An antibody Fv against an Rrf2 family regulator

An arginine, the last of three in a row at the end of a helix, marked the site studied on an Rrf2 family transcriptional regulator from unclassified Polaromonas. The binder was an antibody Fv, with each chain numbered sequentially. All structures and binding outcomes were computed, and none was tested by experiment.

Target sequence: MMQIATQGRLAVIAMLDLALRTDQKPIALATIGVRQKISLTYLESLFARLRRRGLVRSTRGPGGGYGLACSAADITVADIVYAVDESEPPCTRAAAQPSSPDSPAGQRIASDWCADLEREMAQFLASVSLHDLVLQQGRRGPAP

Starting Fv: VH: QITLKESGPTLVKPTQTLTLTCTVSGFSLLVYQVHWIRQPPGKALEWLGVILPSRLKRYNAAFMSRLTITKDNSKNQVVLTMNNMDPVDTATYYCARDKGGYLLSDYWGQGTLVTVSS VL: DIQMTQSPSSLSASVGDRVTITCKASQDIGKDVAWYQQKPGKAPKLLIYDASKRHTGVPDRFSGSGYGTDFTFTISSLQPEDIATYFCQQTETVLLTFGQGTKLEIK

In the starting model, the light chain met the target's R51, R52 and G54, while heavy-chain Q33 hydrogen-bonded to the target's R53. The heavy-chain loops also reached target residues D79, Y82, E88, A122 and Q123. A script chose each set of substitutions and applied it to the working design, the best Fv up to that point.

Design 1 combined heavy-chain G101N with light-chain T91D/V94Y. G101 and T91 had hydrogen-bonded through their backbones to the target's R52, and V94 had rested against its G54. The substitutions were predicted to impair binding and were dropped. The Fv could not be placed reliably, so no contacts explained the loss.

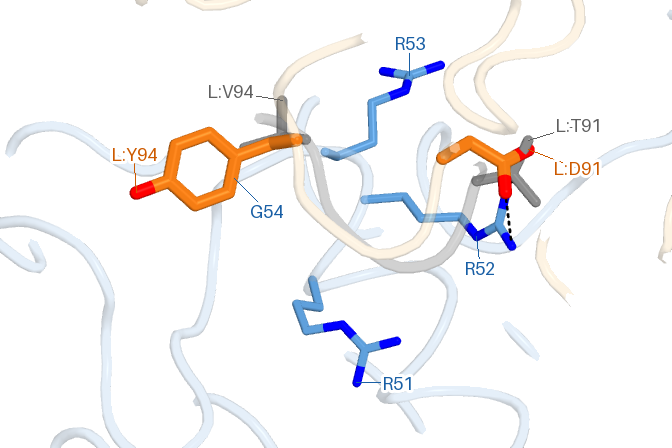
Light-chain T91D/V94Y near target R51, R52, R53 and G54, with old side chains gray, new ones orange and target residues blue. Throughout, dashed lines are the polar contacts of just the one model drawn; the description keeps to bonds found in a majority of the models.

Design 2 made heavy-chain L30M/G101D and light-chain E92D. On the target, L30 had touched A122 and Q123, G101 had bonded to R52, and E92 had formed a salt bridge with R51. By the model, this Fv was less likely to bind, and it was set aside. Its position was again uncertain, leaving the cause open.

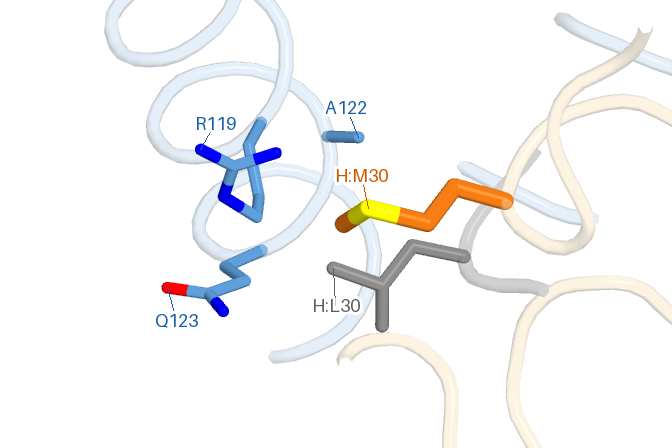
Heavy-chain L30M beside target R119, A122 and Q123.

Design 3 carried heavy-chain L52F/Y102I and light-chain T93L. L52 had lain against the target's D79, whereas Y102 and T93 had only grazed its E86 and R51. The modelled interaction got weaker, with no dependable arrangement to interpret, and the starting Fv remained the working design.

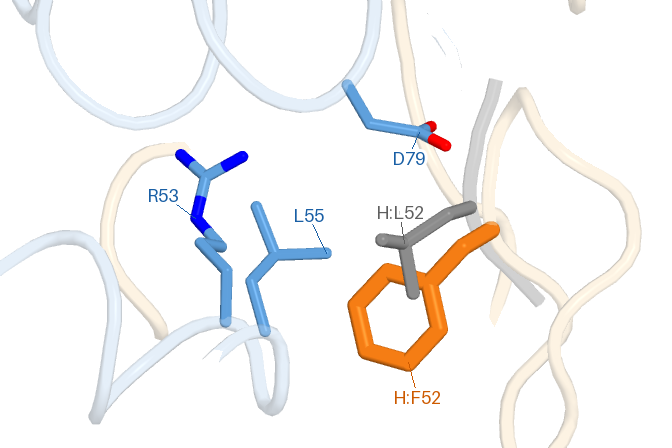
Heavy-chain L52F with target R53, L55 and D79.

Design 4 introduced heavy-chain V31I/S54G/R58H. V31 had contacted target Y82, S54 had touched target T76 and hydrogen-bonded to D79, and R58 had reached the target's C70 and G54 backbone. This set was predicted to improve binding and became the working design. The longer I31 spanned target Y82 and P89, the new glycine kept the backbone bond to D79, and H58 bonded to the backbone of target R53. Heavy-chain P53 also settled against Y82, and heavy-chain G100 bonded to R53. A closer fit around the tyrosine may have helped, although no substitution was tested alone.

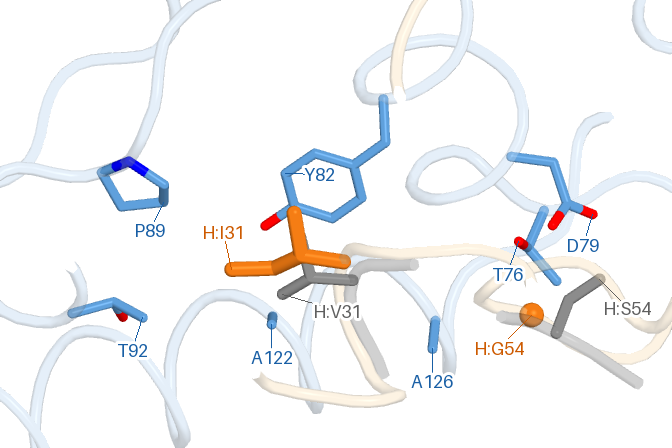
Heavy-chain V31I/S54G among target T76, D79, Y82 and P89.

Design 5 joined heavy-chain Q33H/G100Q to light-chain E92D. Q33 and the G100 backbone had both hydrogen-bonded to target R53, and E92 had paired with target R51. Binding became less likely, by the model, and the set was discarded. H33 touched R53 without bonding, Q100 bonded instead to the backbone of target Y82, and D92 preserved the salt bridge. The lost bonds to R53 were a plausible cause.

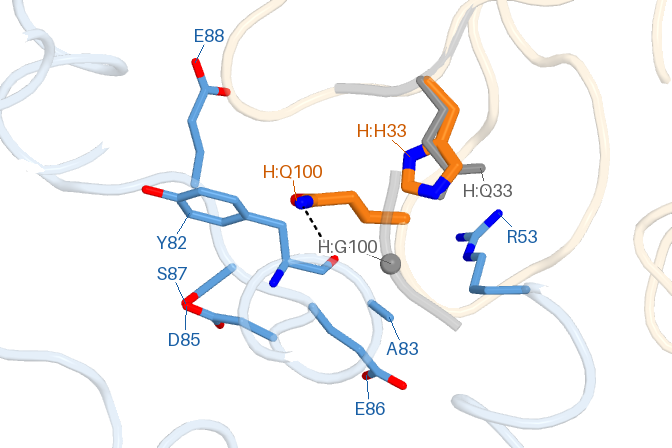
Heavy-chain Q33H/G100Q near target R53, Y82 and E86.

Design 6 comprised heavy-chain L56Y/L103Q and light-chain T93D. L56 had rested on the target's C70 and L103 on its R52 and R53, while T93 had brushed R52. The modelled interaction got far weaker, and the working design stood. No credible complex emerged; replacing two packed leucines may have been costly, but this remained conjecture.

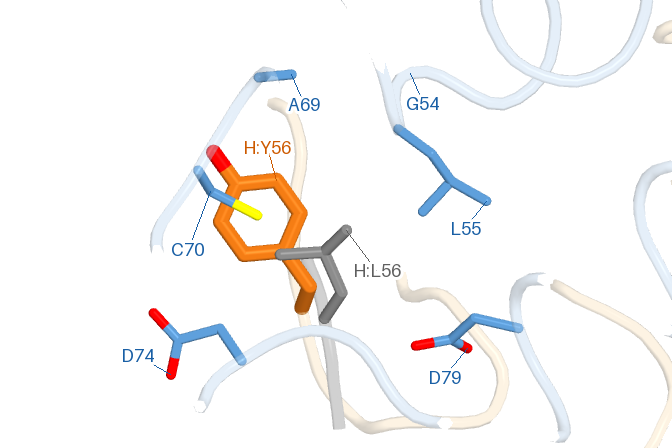
Heavy-chain L56Y beside target C70, D74 and D79.

Design 7 made heavy-chain G101Y and light-chain D32Y/V94Q. All three original residues had engaged target R52, D32 through a salt bridge, and V94 had also touched target R53. Predicted binding was about unchanged, so the substitutions were not kept. Y101 lay against target R49, D85 and E86 and bonded to E86 and R53, Q94 added a bond to the R53 backbone, and Y32 merely leaned on R52. The gains may have offset the lost charge pair.

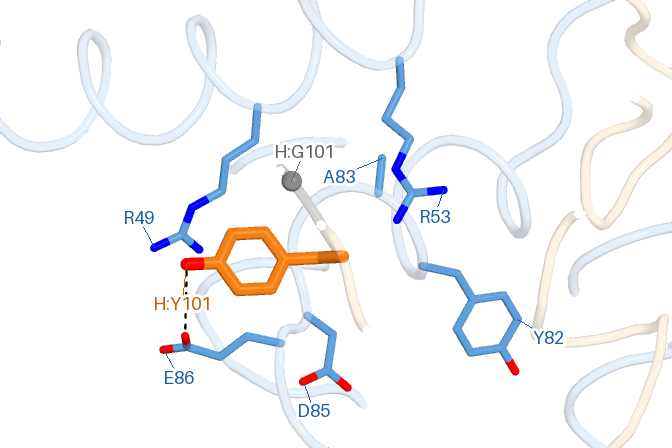
Heavy-chain G101Y among target R49, R53, D85 and E86.

Design 8 replaced three heavy-chain glycines, G54N/G100I/G101N, whose backbones had bonded to target D79, R53 and R52, respectively. It was predicted to impair binding severely and was rejected. The model gave no trustworthy placement. Glycine permits backbone shapes that other residues resist, but position 101 had already accepted tyrosine, so a need for glycine there was unlikely.

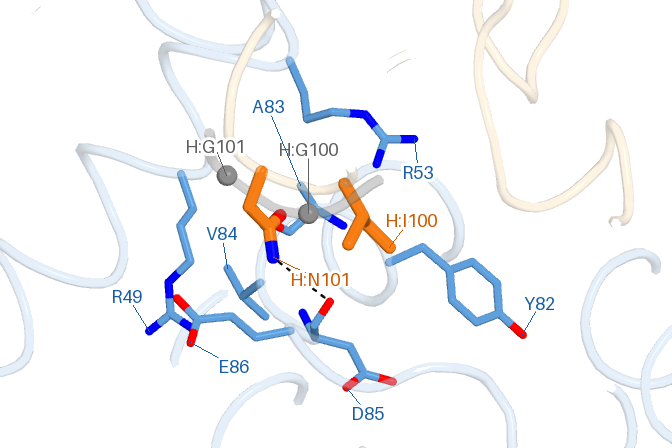
Heavy-chain G100I/G101N near target R53, Y82 and D85.

Design 9 tested heavy-chain L30F/Y32V/D98N. On the target, L30 had touched A122 and Q123, Y32 had hydrogen-bonded to E88, and D98 had formed a salt bridge with R53. The Fv was less likely to bind, by the model, and was not retained. F30 additionally reached target R119, but V32 lost steady contact and the neutral N98 scarcely met R53. The polar losses probably outweighed the extra packing.

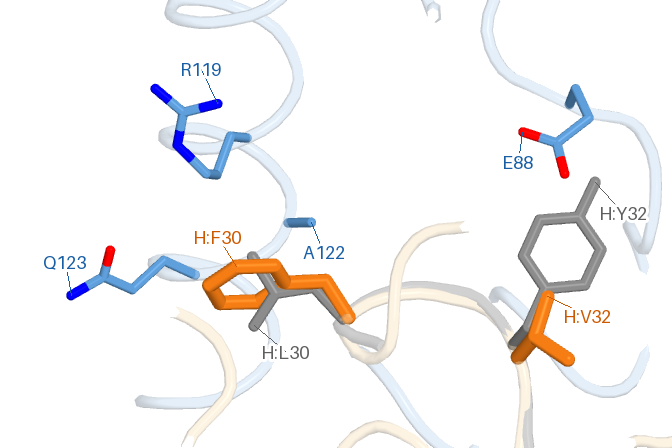
Heavy-chain L30F/Y32V with target E88, R119, A122 and Q123.

Design 10 combined heavy-chain G100Q/Y102K with light-chain E92D. G100 had bonded to the target's R53, Y102 had rested on its E86, and E92 had paired with its R51. The modelled interaction got stronger, and this became the working design. Q100 lay against target P89, D92 still held R51, and K102 only skimmed R53 and E86. These contacts did not clearly explain the gain, though a lysine might have suited the acidic loop. Because G100Q and E92D had also appeared in design 5, the difference pointed to adding K102, keeping Q33, or both.

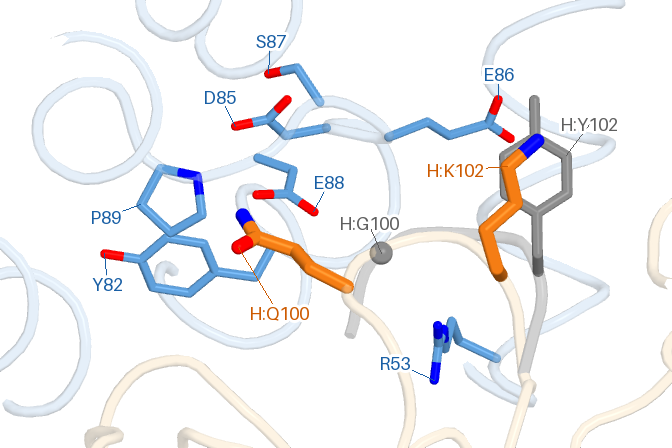
Heavy-chain G100Q/Y102K near target R53, E86 and P89, with the earlier Fv superimposed on the new pose.

Design 11 introduced heavy-chain Q33H/D98S/L103N. Q33 had hydrogen-bonded to target R53, D98 had paired with its charge, and L103 had lain against both it and R52. The set was predicted to impair binding and was dropped. H33 kept a hydrogen bond this time, and N103 and heavy-chain Q100 bonded to the target backbone at R52 and D85, but S98 hardly reached R53. As in design 9, the missing salt bridge was a likely cause.

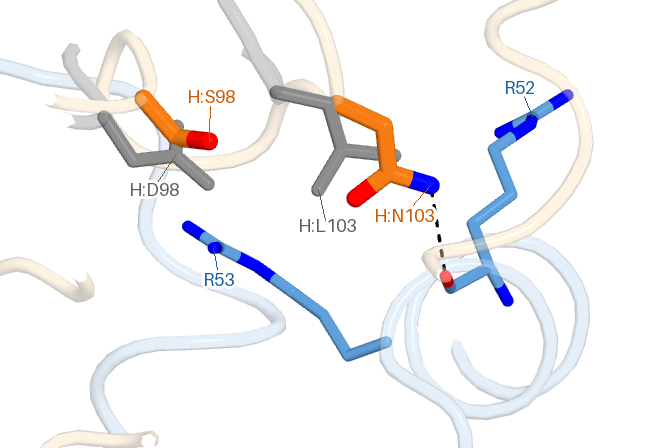
Heavy-chain D98S/L103N beside target R52 and R53.

Design 12 carried heavy-chain S28D/L103N and light-chain V94I. S28 had made no lasting contact, while L103 and V94 had both engaged target R52 and R53. By the model, the Fv was more likely to bind, and it became the working design. D28 formed a salt bridge with target R119, N103 hydrogen-bonded to R53 and the R52 backbone, and I94 kept valine's contacts. Heavy-chain P53 gained packing with target A78 and D79, although heavy-chain Q33 lost its packing with R53. The new polar contacts, made with heavy-chain D98 intact, probably contributed.

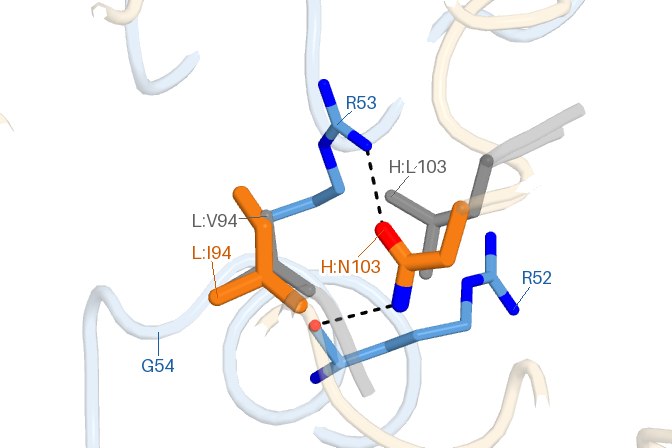
Heavy-chain L103N and light-chain V94I around target R52, R53 and G54.

Design 13 made heavy-chain D28N/Y32W/G101T. On the target, D28 had paired with R119, Y32 had touched P89, and G101 had only grazed R52, R53 and E86. The modelled interaction stayed about the same, and the working design was kept. N28 lost the salt bridge and W32 made little contact, while T101 met target A83. Either that packing compensated, or the lost contacts had mattered only modestly.

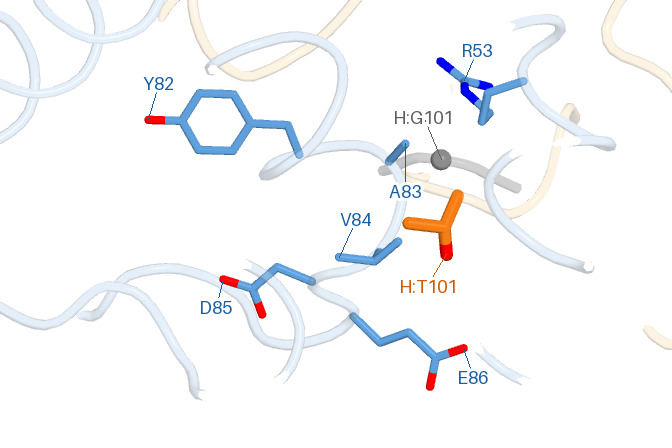
Heavy-chain G101T near target R53, A83 and E86.

Design 14 tested heavy-chain G54N/Q100K/G101E. The G54 backbone had bonded to target D79, Q100 had bonded to the backbone of target D85, and G101 had made only glancing contact. Binding became far less likely, by the model, and the set was rejected. No reliable complex was obtained. G54N, shared with design 8, was one suspect, and a new negative charge near target D85 and E86 was another.

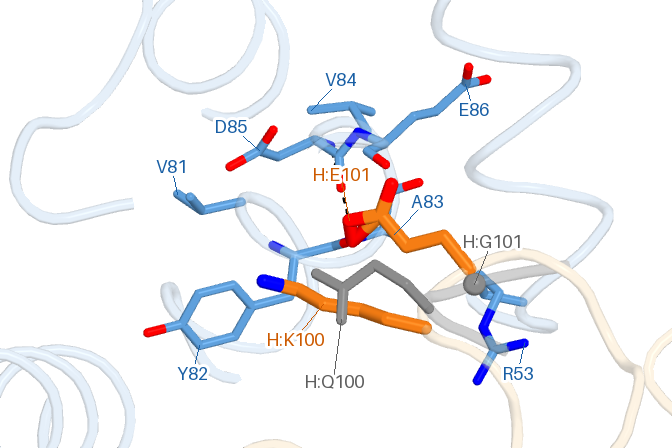
Heavy-chain Q100K/G101E among target R53, Y82, D85 and E86.

Design 12 was the best overall and was predicted to bind far better than the starting Fv. It had accumulated heavy-chain S28D/V31I/S54G/R58H/G100Q/Y102K/L103N and light-chain E92D/V94I.

Final Fv: VH: QITLKESGPTLVKPTQTLTLTCTVSGFDLLIYQVHWIRQPPGKALEWLGVILPGRLKHYNAAFMSRLTITKDNSKNQVVLTMNNMDPVDTATYYCARDKQGKNLSDYWGQGTLVTVSS VL: DIQMTQSPSSLSASVGDRVTITCKASQDIGKDVAWYQQKPGKAPKLLIYDASKRHTGVPDRFSGSGYGTDFTFTISSLQPEDIATYFCQQTDTILLTFGQGTKLEIK

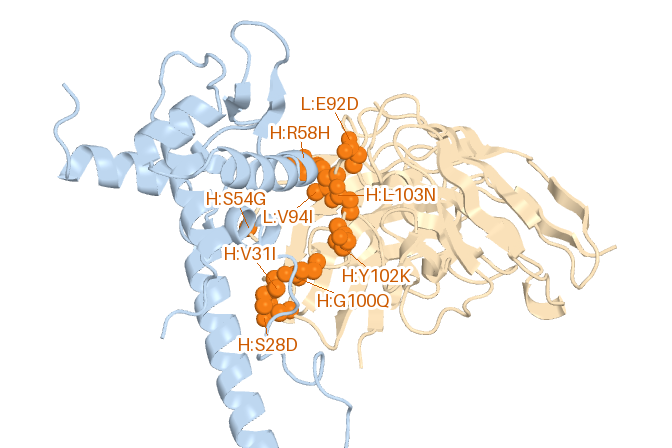
The whole final complex, with the target pale blue, the Fv pale orange and side chains that differ from the start as orange spheres.

The predictions favored a binder that surrounded the target's arginines with acidic and hydrogen-bonding groups. Heavy-chain D98 paired with target R53, supported by heavy-chain Q33, H58 and N103. Either acid at light-chain 92 held R51, and valine or isoleucine at light-chain 94 lay against R53. Elsewhere they favored nonpolar packing, with heavy-chain I31 and P53 on target Y82, heavy-chain L56 on C70 and heavy-chain L30 on R119 and Q123, plus a glycine at heavy-chain 54 beside target D79. Heavy-chain Q100 bonded to the target's acidic loop, and heavy-chain K102 and D28 complemented target E86 and R119, though the latter pair appeared replaceable.

The predictions disfavored designs that removed the charge at heavy-chain 98 or placed histidine at heavy-chain 33, asparagine at heavy-chain 54, or asparagine or an acid at heavy-chain 101, where tyrosine and threonine were tolerated. Since substitutions always came in groups, each of these preferences remained an inference.